# Fitting an antibody to a DNA methyltransferase

The surface this antibody Fv covered spanned helices, strands and loops of a Planctomycetaceae DNA methyltransferase, mixing arginines and lysines with aromatic and aliphatic side chains. All structures were computer models, and every effect on binding was predicted from them rather than measured.

Target: MRDHRNQELTQRARDLRARQTKAKGLLWAALRNRKLCGLKFRRQFPIDEFIVDFACIQHDLVVEIDGGYHDYVVGQDASRQKKIESLGWRVVRFANEDVLDDVDAVAVAIA

Starting antibody: VH: DVQLQESGPSLVKPSQTLSLTCSVTGDSDIFDDWSWIRKFPGNRLEYMGFVAYRDITFYNPSLKSRISITRDTSKNQYYLDLNSVTTEDTATYYCANLDDGYWGQGTLVTVSA VL: DIVLTQSPATLSVTPGNSVSLSCRASQSVWDYLHWYQQKSHESPRLLIKYASTLMSGIPSRFSGSGSGTDFTLSINSVETEDFGMYFCQQDYDINPTFGGGTKLEIK

Co-folded model of the target and the binder:
Amino acid sequence: MRDHRNQELTQRARDLRARQTKAKGLLWAALRNRKLCGLKFRRQFPIDEFIVDFACIQHDLVVEIDGGYHDYVVGQDASRQKKIESLGWRVVRFANEDVLDDVDAVAVAIA
Amino acid sequence: DVQLQESGPSLVKPSQTLSLTCSVTGDSDIFDDWSWIRKFPGNRLEYMGFVAYRDITFYNPSLKSRISITRDTSKNQYYLDLNSVTTEDTATYYCANLDDGYWGQGTLVTVSA
Amino acid sequence: DIVLTQSPATLSVTPGNSVSLSCRASQSVWDYLHWYQQKSHESPRLLIKYASTLMSGIPSRFSGSGSGTDFTLSINSVETEDFGMYFCQQDYDINPTFGGGTKLEIK
Repeated sequence: MRDHRNQELTQRARDLRARQTKAKGLLWAALRNRKLCGLKFRRQFPIDEFIVDFACIQHDLVVEIDGGYHDYVVGQDASRQKKIESLGWRVVRFANEDVLDDVDAVAVAIA
Repeated sequence: DVQLQESGPSLVKPSQTLSLTCSVTGDSDIFDDWSWIRKFPGNRLEYMGFVAYRDITFYNPSLKSRISITRDTSKNQYYLDLNSVTTEDTATYYCANLDDGYWGQGTLVTVSA
Repeated sequence: DIVLTQSPATLSVTPGNSVSLSCRASQSVWDYLHWYQQKSHESPRLLIKYASTLMSGIPSRFSGSGSGTDFTLSINSVETEDFGMYFCQQDYDINPTFGGGTKLEIK
């Protein structure tokens, strides 16, 4: 019983990571090569001690997709975002499902 | 339409600091990231790091204790400092904008007593 | 680090024939795999970005394919100007890595 439950929880964690990886990939395809309003986005960009999902330096903008590895560090997400914002960045967050359901709508919302 | 040129000494003694300059001309974008890459004898390429707008940097962990990349936007120049060099740091050094695929011609730096 | 293994190390070809160069990643890099050419005494030249997107000014005889771990650069009807070194590069993670290269030489 416990082994079956642990296997289900492990599979759910793998499924969540796979969905986030796909969501990040879909959004990056919409952002890369200056596709969104000619803006240059970076993927996996270092800000202070953190690596953010996407950044547009021209507008001091950080875009994060919820449900990633950082969700496993509960309590640090609020501190992380506050620190990034204190450095002058505006942080916008989207759920995996928002991106998976309609990446074009997410891209429009970022613009 | 962007030109990159590396400059600096071609010979450096062990334990010294290797210092190179990348001069950028043409239609460069101040929001771009500027990288240093080196090619060892035998054609192995190693990414060293970048500097971005607002002086944000990333360094290859294998070099992090020895490397510094800085910029002077008024001169459109980007600098590499590599401390405590050994003969294993002998390589051709390139500056590059990897996003747009612009590379300098490279400069060979030999580390020898 | 993500290791990129290129094969063959050297490829001899008669101009006019077609070739394929392989790049294999030690883990999935999705399509974040780019191809460079470096001729003797020249700087690297970006040929293909994101596995298959041909850069402006690159002849249409060059093409790229693959995703995940296995990638191919193809050159249809090799011309004498194509001889030189070819490198793959990944930027899936923050620390980019390069393959060991394939030397394309005249047979």

Numbering ran sequentially along each chain, and each variant was built on, and compared with, the best design so far.

## 1. Heavy-chain D32->N/Y53->W

In CDR-H1, D32 formed salt bridges with the target's R34 and K40; in CDR-H2, Y53 rested on target I57. The substitutions were expected to make little difference, so the starting design stayed. N32 hydrogen-bonded to K40, and W53 touched I57 and D60, suggesting some latitude at these positions.

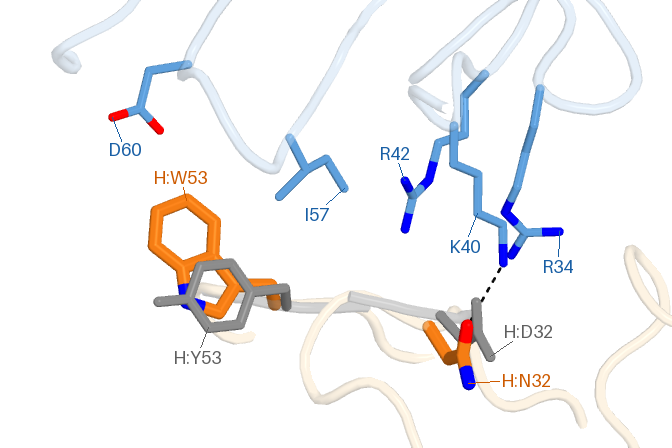
Heavy-chain D32->N/Y53->W near target R34, K40, I57 and D60, with old side chains gray, new ones orange and target residues blue. Throughout, dashed lines are the polar contacts of just the one model drawn; some don't hold up in repeat predictions, and the text doesn't count them.

## 2. Heavy-chain F50->M, light-chain Y32->Q/Y50->L

These aromatics met the target's F45 and P46 (F50), W28 and R43 (Y32), and W28, R32 and N33 (Y50). Replacing them was expected to hurt badly. M50 only grazed F45, Q32 hydrogen-bonded to W28 but left R43, and L50 retained just R32. Broad rings probably covered these patches better.

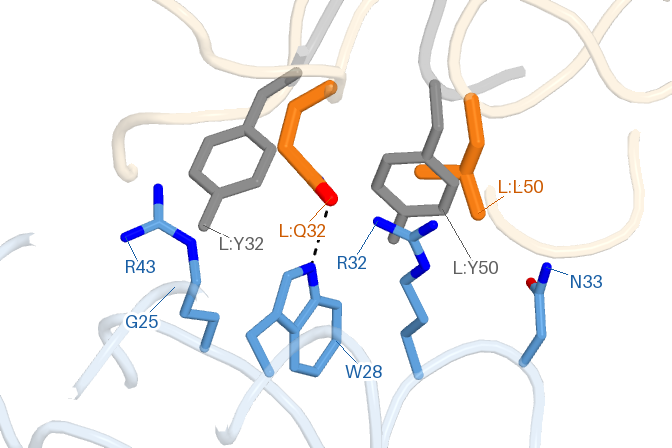
Light-chain Y32->Q/Y50->L beside target W28, R32, N33 and R43.

## 3. Heavy-chain F31->L/D33->E, light-chain D93->G

F31 lay against target I57 and Q58, its backbone hydrogen-bonding to R42. D33 paired with R42, while D93 brushed R43. This combination was expected to hurt severely. No reliable bound arrangement emerged, leaving no contacts to explain why.

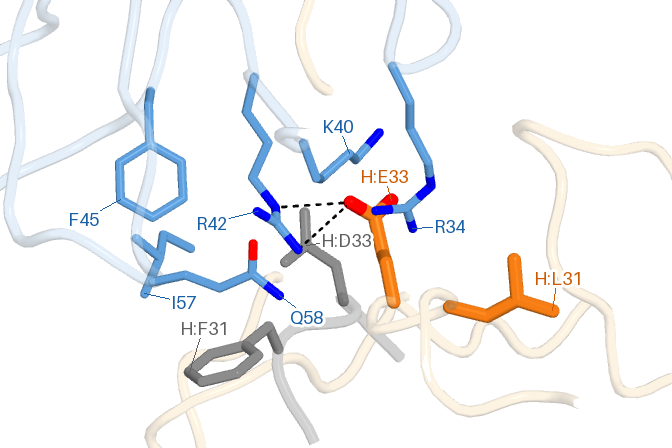
Heavy-chain F31->L/D33->E near target R42, I57 and Q58.

## 4. Heavy-chain F50->I/I56->L

Both CDR-H2 residues pressed against the target's F45 and P46. The changes were expected to hurt. I50 made no lasting contact, and L56 traded P46 for I47. Greasiness alone was apparently insufficient; shape seemed to matter.

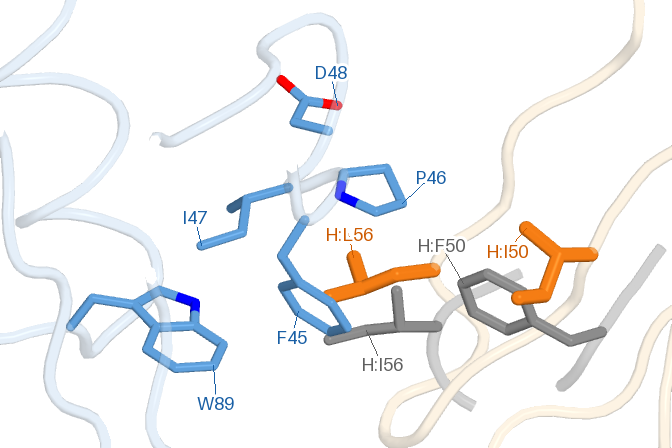
Heavy-chain F50->I/I56->L beside target F45, P46 and I47.

## 5. Light-chain D31->Q/K49->Y/I94->S

D31 formed a salt bridge with target R32, framework K49 skimmed N33, and I94 nestled against P46 and I51. Together, the substitutions were expected to hurt. Q31 lost steady contact, while Y49 and S94 made only glancing ones. The missing charge pair and hydrophobic packing may have outweighed a new salt bridge from light-chain D91 to target R43.

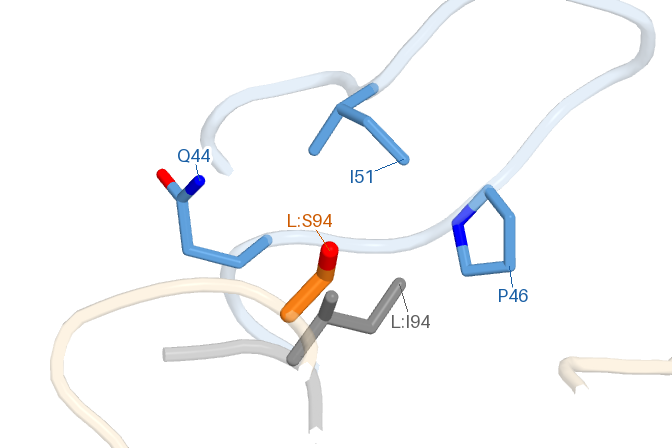
Light-chain I94->S near target Q44, P46 and I51.

## 6. Heavy-chain D29->Y, light-chain Y50->L

D29 had no consistent partner, whereas Y50 covered target W28, R32 and N33. The pair was expected to hurt greatly, and the complex could not be modelled with confidence. Sharing Y50->L with variant 2 made that substitution a suspect, though it was never tested alone.

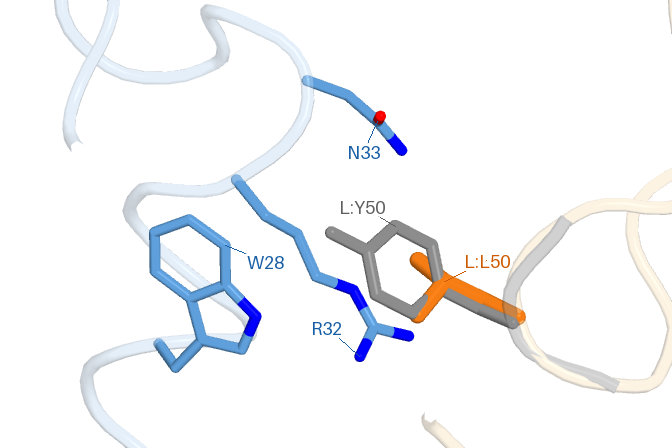
Light-chain Y50->L, laid onto the earlier design's pose, near target W28, R32 and N33.

## 7. Heavy-chain Y53->M/T57->I, light-chain W30->R

Y53 touched target I57, the antibody's T57 grazed P46, and W30 lay along a target helix at T21, K22 and G25. These were expected to hurt sharply. With no dependable pose, the cause remained unclear, although an arginine near K22 might have been repelled.

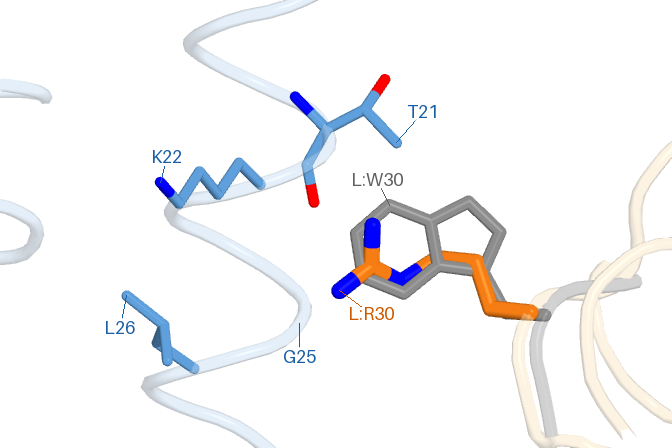
Light-chain W30->R beside target T21, K22 and G25.

## 8. Heavy-chain R54->M/I56->Y

R54 paired with target D60, hydrogen-bonded to the L87 backbone and leaned on W89; I56 sat on F45 and P46. Changing both was expected to hurt substantially, and no convincing complex formed. Methionine could not supply a charge for D60, and tyrosine may have been too bulky.

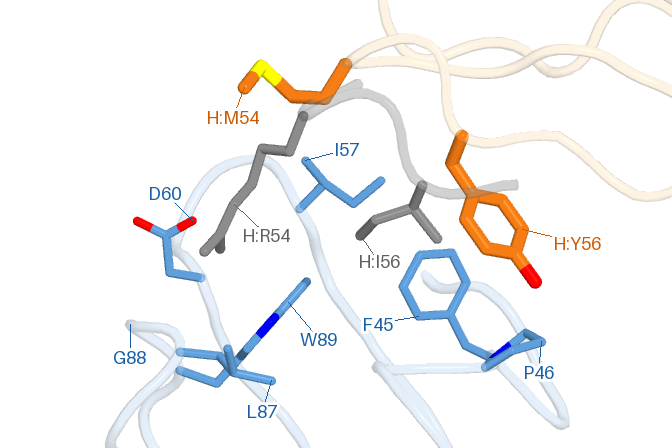
Heavy-chain R54->M/I56->Y near target F45, P46, D60 and W89.

## 9. Heavy-chain D32->Q/F58->V, light-chain W30->E

D32 bridged target R34 and K40, F58 lightly touched P46, and W30 covered T21, K22 and G25. The variant was expected to hurt. V58 settled onto P46, but Q32 had no stable partner and E30 merely skimmed T21. The helix perhaps preferred a broad ring to either charge.

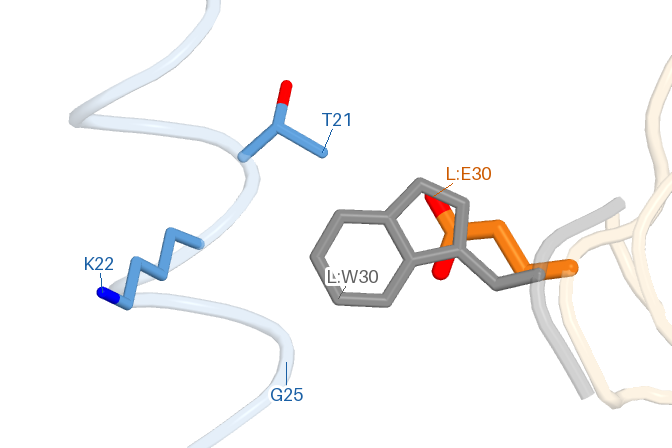
Light-chain W30->E beside target T21, K22 and G25.

## 10. Heavy-chain D33->V, light-chain D91->Q

D33 made a salt bridge with target R42, and D91's backbone hydrogen-bonded to R43. Hardly any change was expected, and the starting design remained the reference. V33 packed against R42, while Q91 preserved the backbone bond. Heavy-chain D99 switched its salt bridge from K40 to R42, possibly compensating.

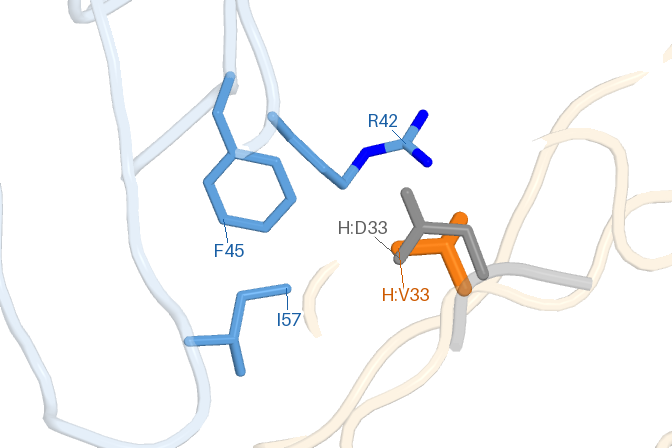
Heavy-chain D33->V near target R42, F45 and I57.

## 11. Heavy-chain D32->T/R54->L/I56->L

D32 engaged target R34 and K40, R54 reached D60, L87 and W89, and I56 met F45 and P46. This set was expected to hurt considerably. No trustworthy pose appeared. As in variant 8, position 54 lost its charge while position 56 changed shape, and either could have been responsible.

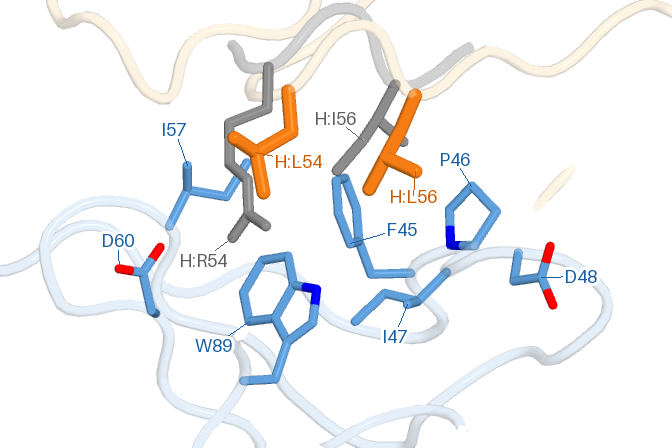
Heavy-chain R54->L/I56->L, laid onto the earlier design's pose, near target F45, P46, D60 and W89.

## 12. Light-chain Y50->S/Y92->F

Y50 spread over target W28, R32 and N33, and Y92 bonded to R43 through its backbone. The substitutions were expected to hurt. F92 kept that hydrogen bond, but S50 scarcely reached R32, making the lost ring at position 50 the likelier cause.

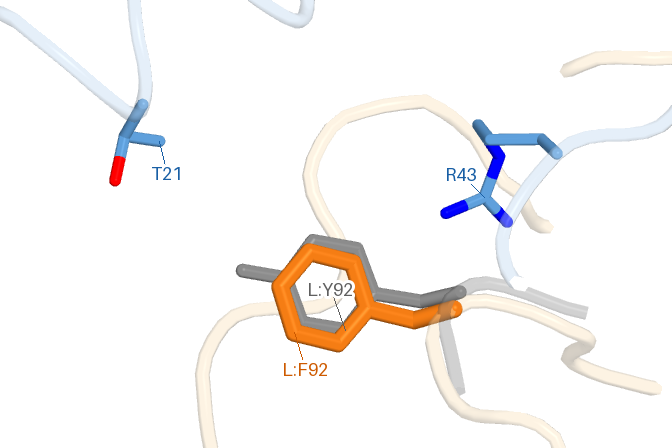
Light-chain Y92->F near target T21 and R43.

## 13. Heavy-chain F31->D/Y53->Q/R54->K

F31 touched target I57, Q58 and, through its backbone, R42. Y53 met I57, and R54 contacted D60, L87 and W89. The trio was expected to help and was carried forward. D31 kept the backbone bond and added a salt bridge to R42. Q53 and K54 both packed against I57, with K54 still paired to D60. An extra acid beside the basic R42 plausibly contributed, though no substitution was isolated.

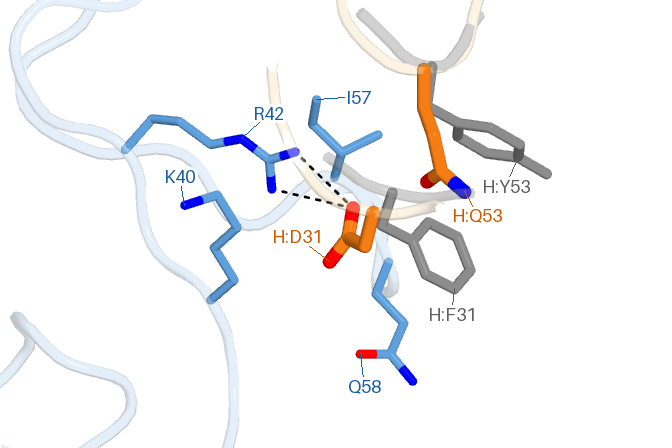
Heavy-chain F31->D/Y53->Q near target K40, R42, I57 and Q58.

## 14. Heavy-chain D33->N/A52->I

In the updated design, D33 packed and paired with target R42, while A52 touched F45. These changes were expected to hurt badly. N33 kept only the packing. I52 reached F45 and I57, but heavy-chain F50 lost F45. Since variant 10 had tolerated an uncharged position 33, crowding by isoleucine was a reasonable suspicion.

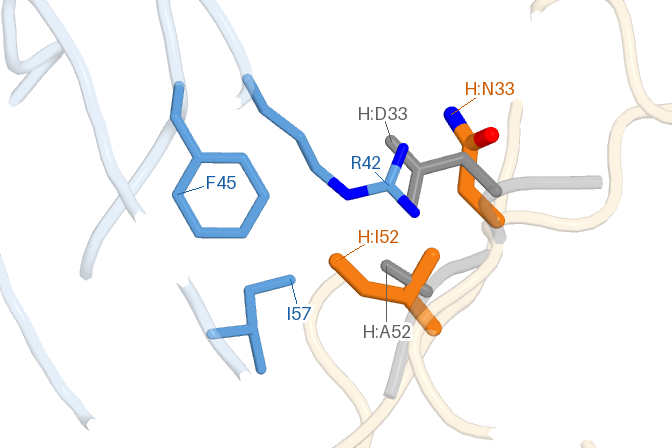
Heavy-chain D33->N/A52->I beside target R42, F45 and I57.

## 15. Heavy-chain D32->T/D99->R

D32 formed salt bridges with target R34 and K40, and D99 in CDR-H3 also paired with K40. The combination was expected to help, and it was kept. T32 hydrogen-bonded to K40. R99 packed against K40 despite their like charges and hydrogen-bonded to the F41 backbone. Meanwhile, heavy-chain D29 gained a salt bridge to K40 and D31 a backbone bond, so this reorganized network may have offset the repulsion.

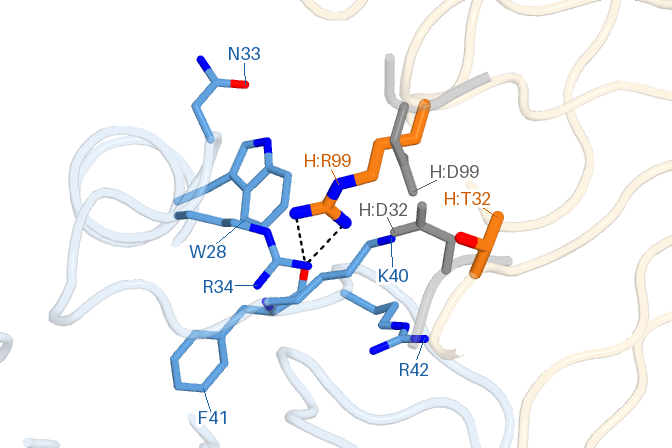
Heavy-chain D32->T/D99->R near target R34, K40, F41 and R42.

## What the predictions favored

Variant 15 was the best overall, carrying heavy-chain F31->D/D32->T/Y53->Q/R54->K/D99->R. It was expected to bind better than the starting antibody, with a moderately confident modelled interface.

Final antibody: VH: DVQLQESGPSLVKPSQTLSLTCSVTGDSDIDTDWSWIRKFPGNRLEYMGFVAQKDITFYNPSLKSRISITRDTSKNQYYLDLNSVTTEDTATYYCANLRDGYWGQGTLVTVSA VL: DIVLTQSPATLSVTPGNSVSLSCRASQSVWDYLHWYQQKSHESPRLLIKYASTLMSGIPSRFSGSGSGTDFTLSINSVETEDFGMYFCQQDYDINPTFGGGTKLEIK

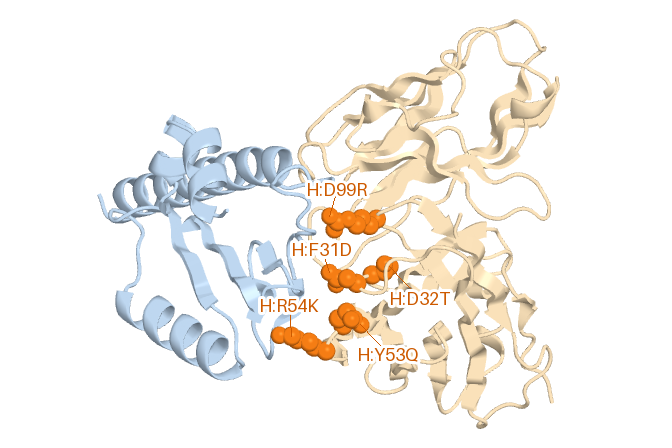
The final complex, with the target pale blue, the antibody pale orange and side chains differing from the start as orange spheres.

Because substitutions came in groups, individual preferences remained inferences. For the target's basic R34, K40 and R42, the predictions favored heavy-chain aspartates at 29, 31 and 33, supported by hydrogen bonds from T32 and R99. Target D60 suited a positive side chain at heavy-chain 54, while I57 accepted several partners at 53.

The hydrophobic patch at target F45, P46 and I51 favored shape-matched packing: heavy-chain F50, a small A52 and I56, plus light-chain I94. Light-chain W30, Y32 and Y50 supplied rings for the surface around target T21, W28 and R32. Light-chain 91 and 92 held R43 through their backbones, allowing some side-chain freedom.

The changes to avoid, by these predictions, were replacing those interface rings, reshaping heavy-chain 52 or 56, and leaving target D60 without a positive partner.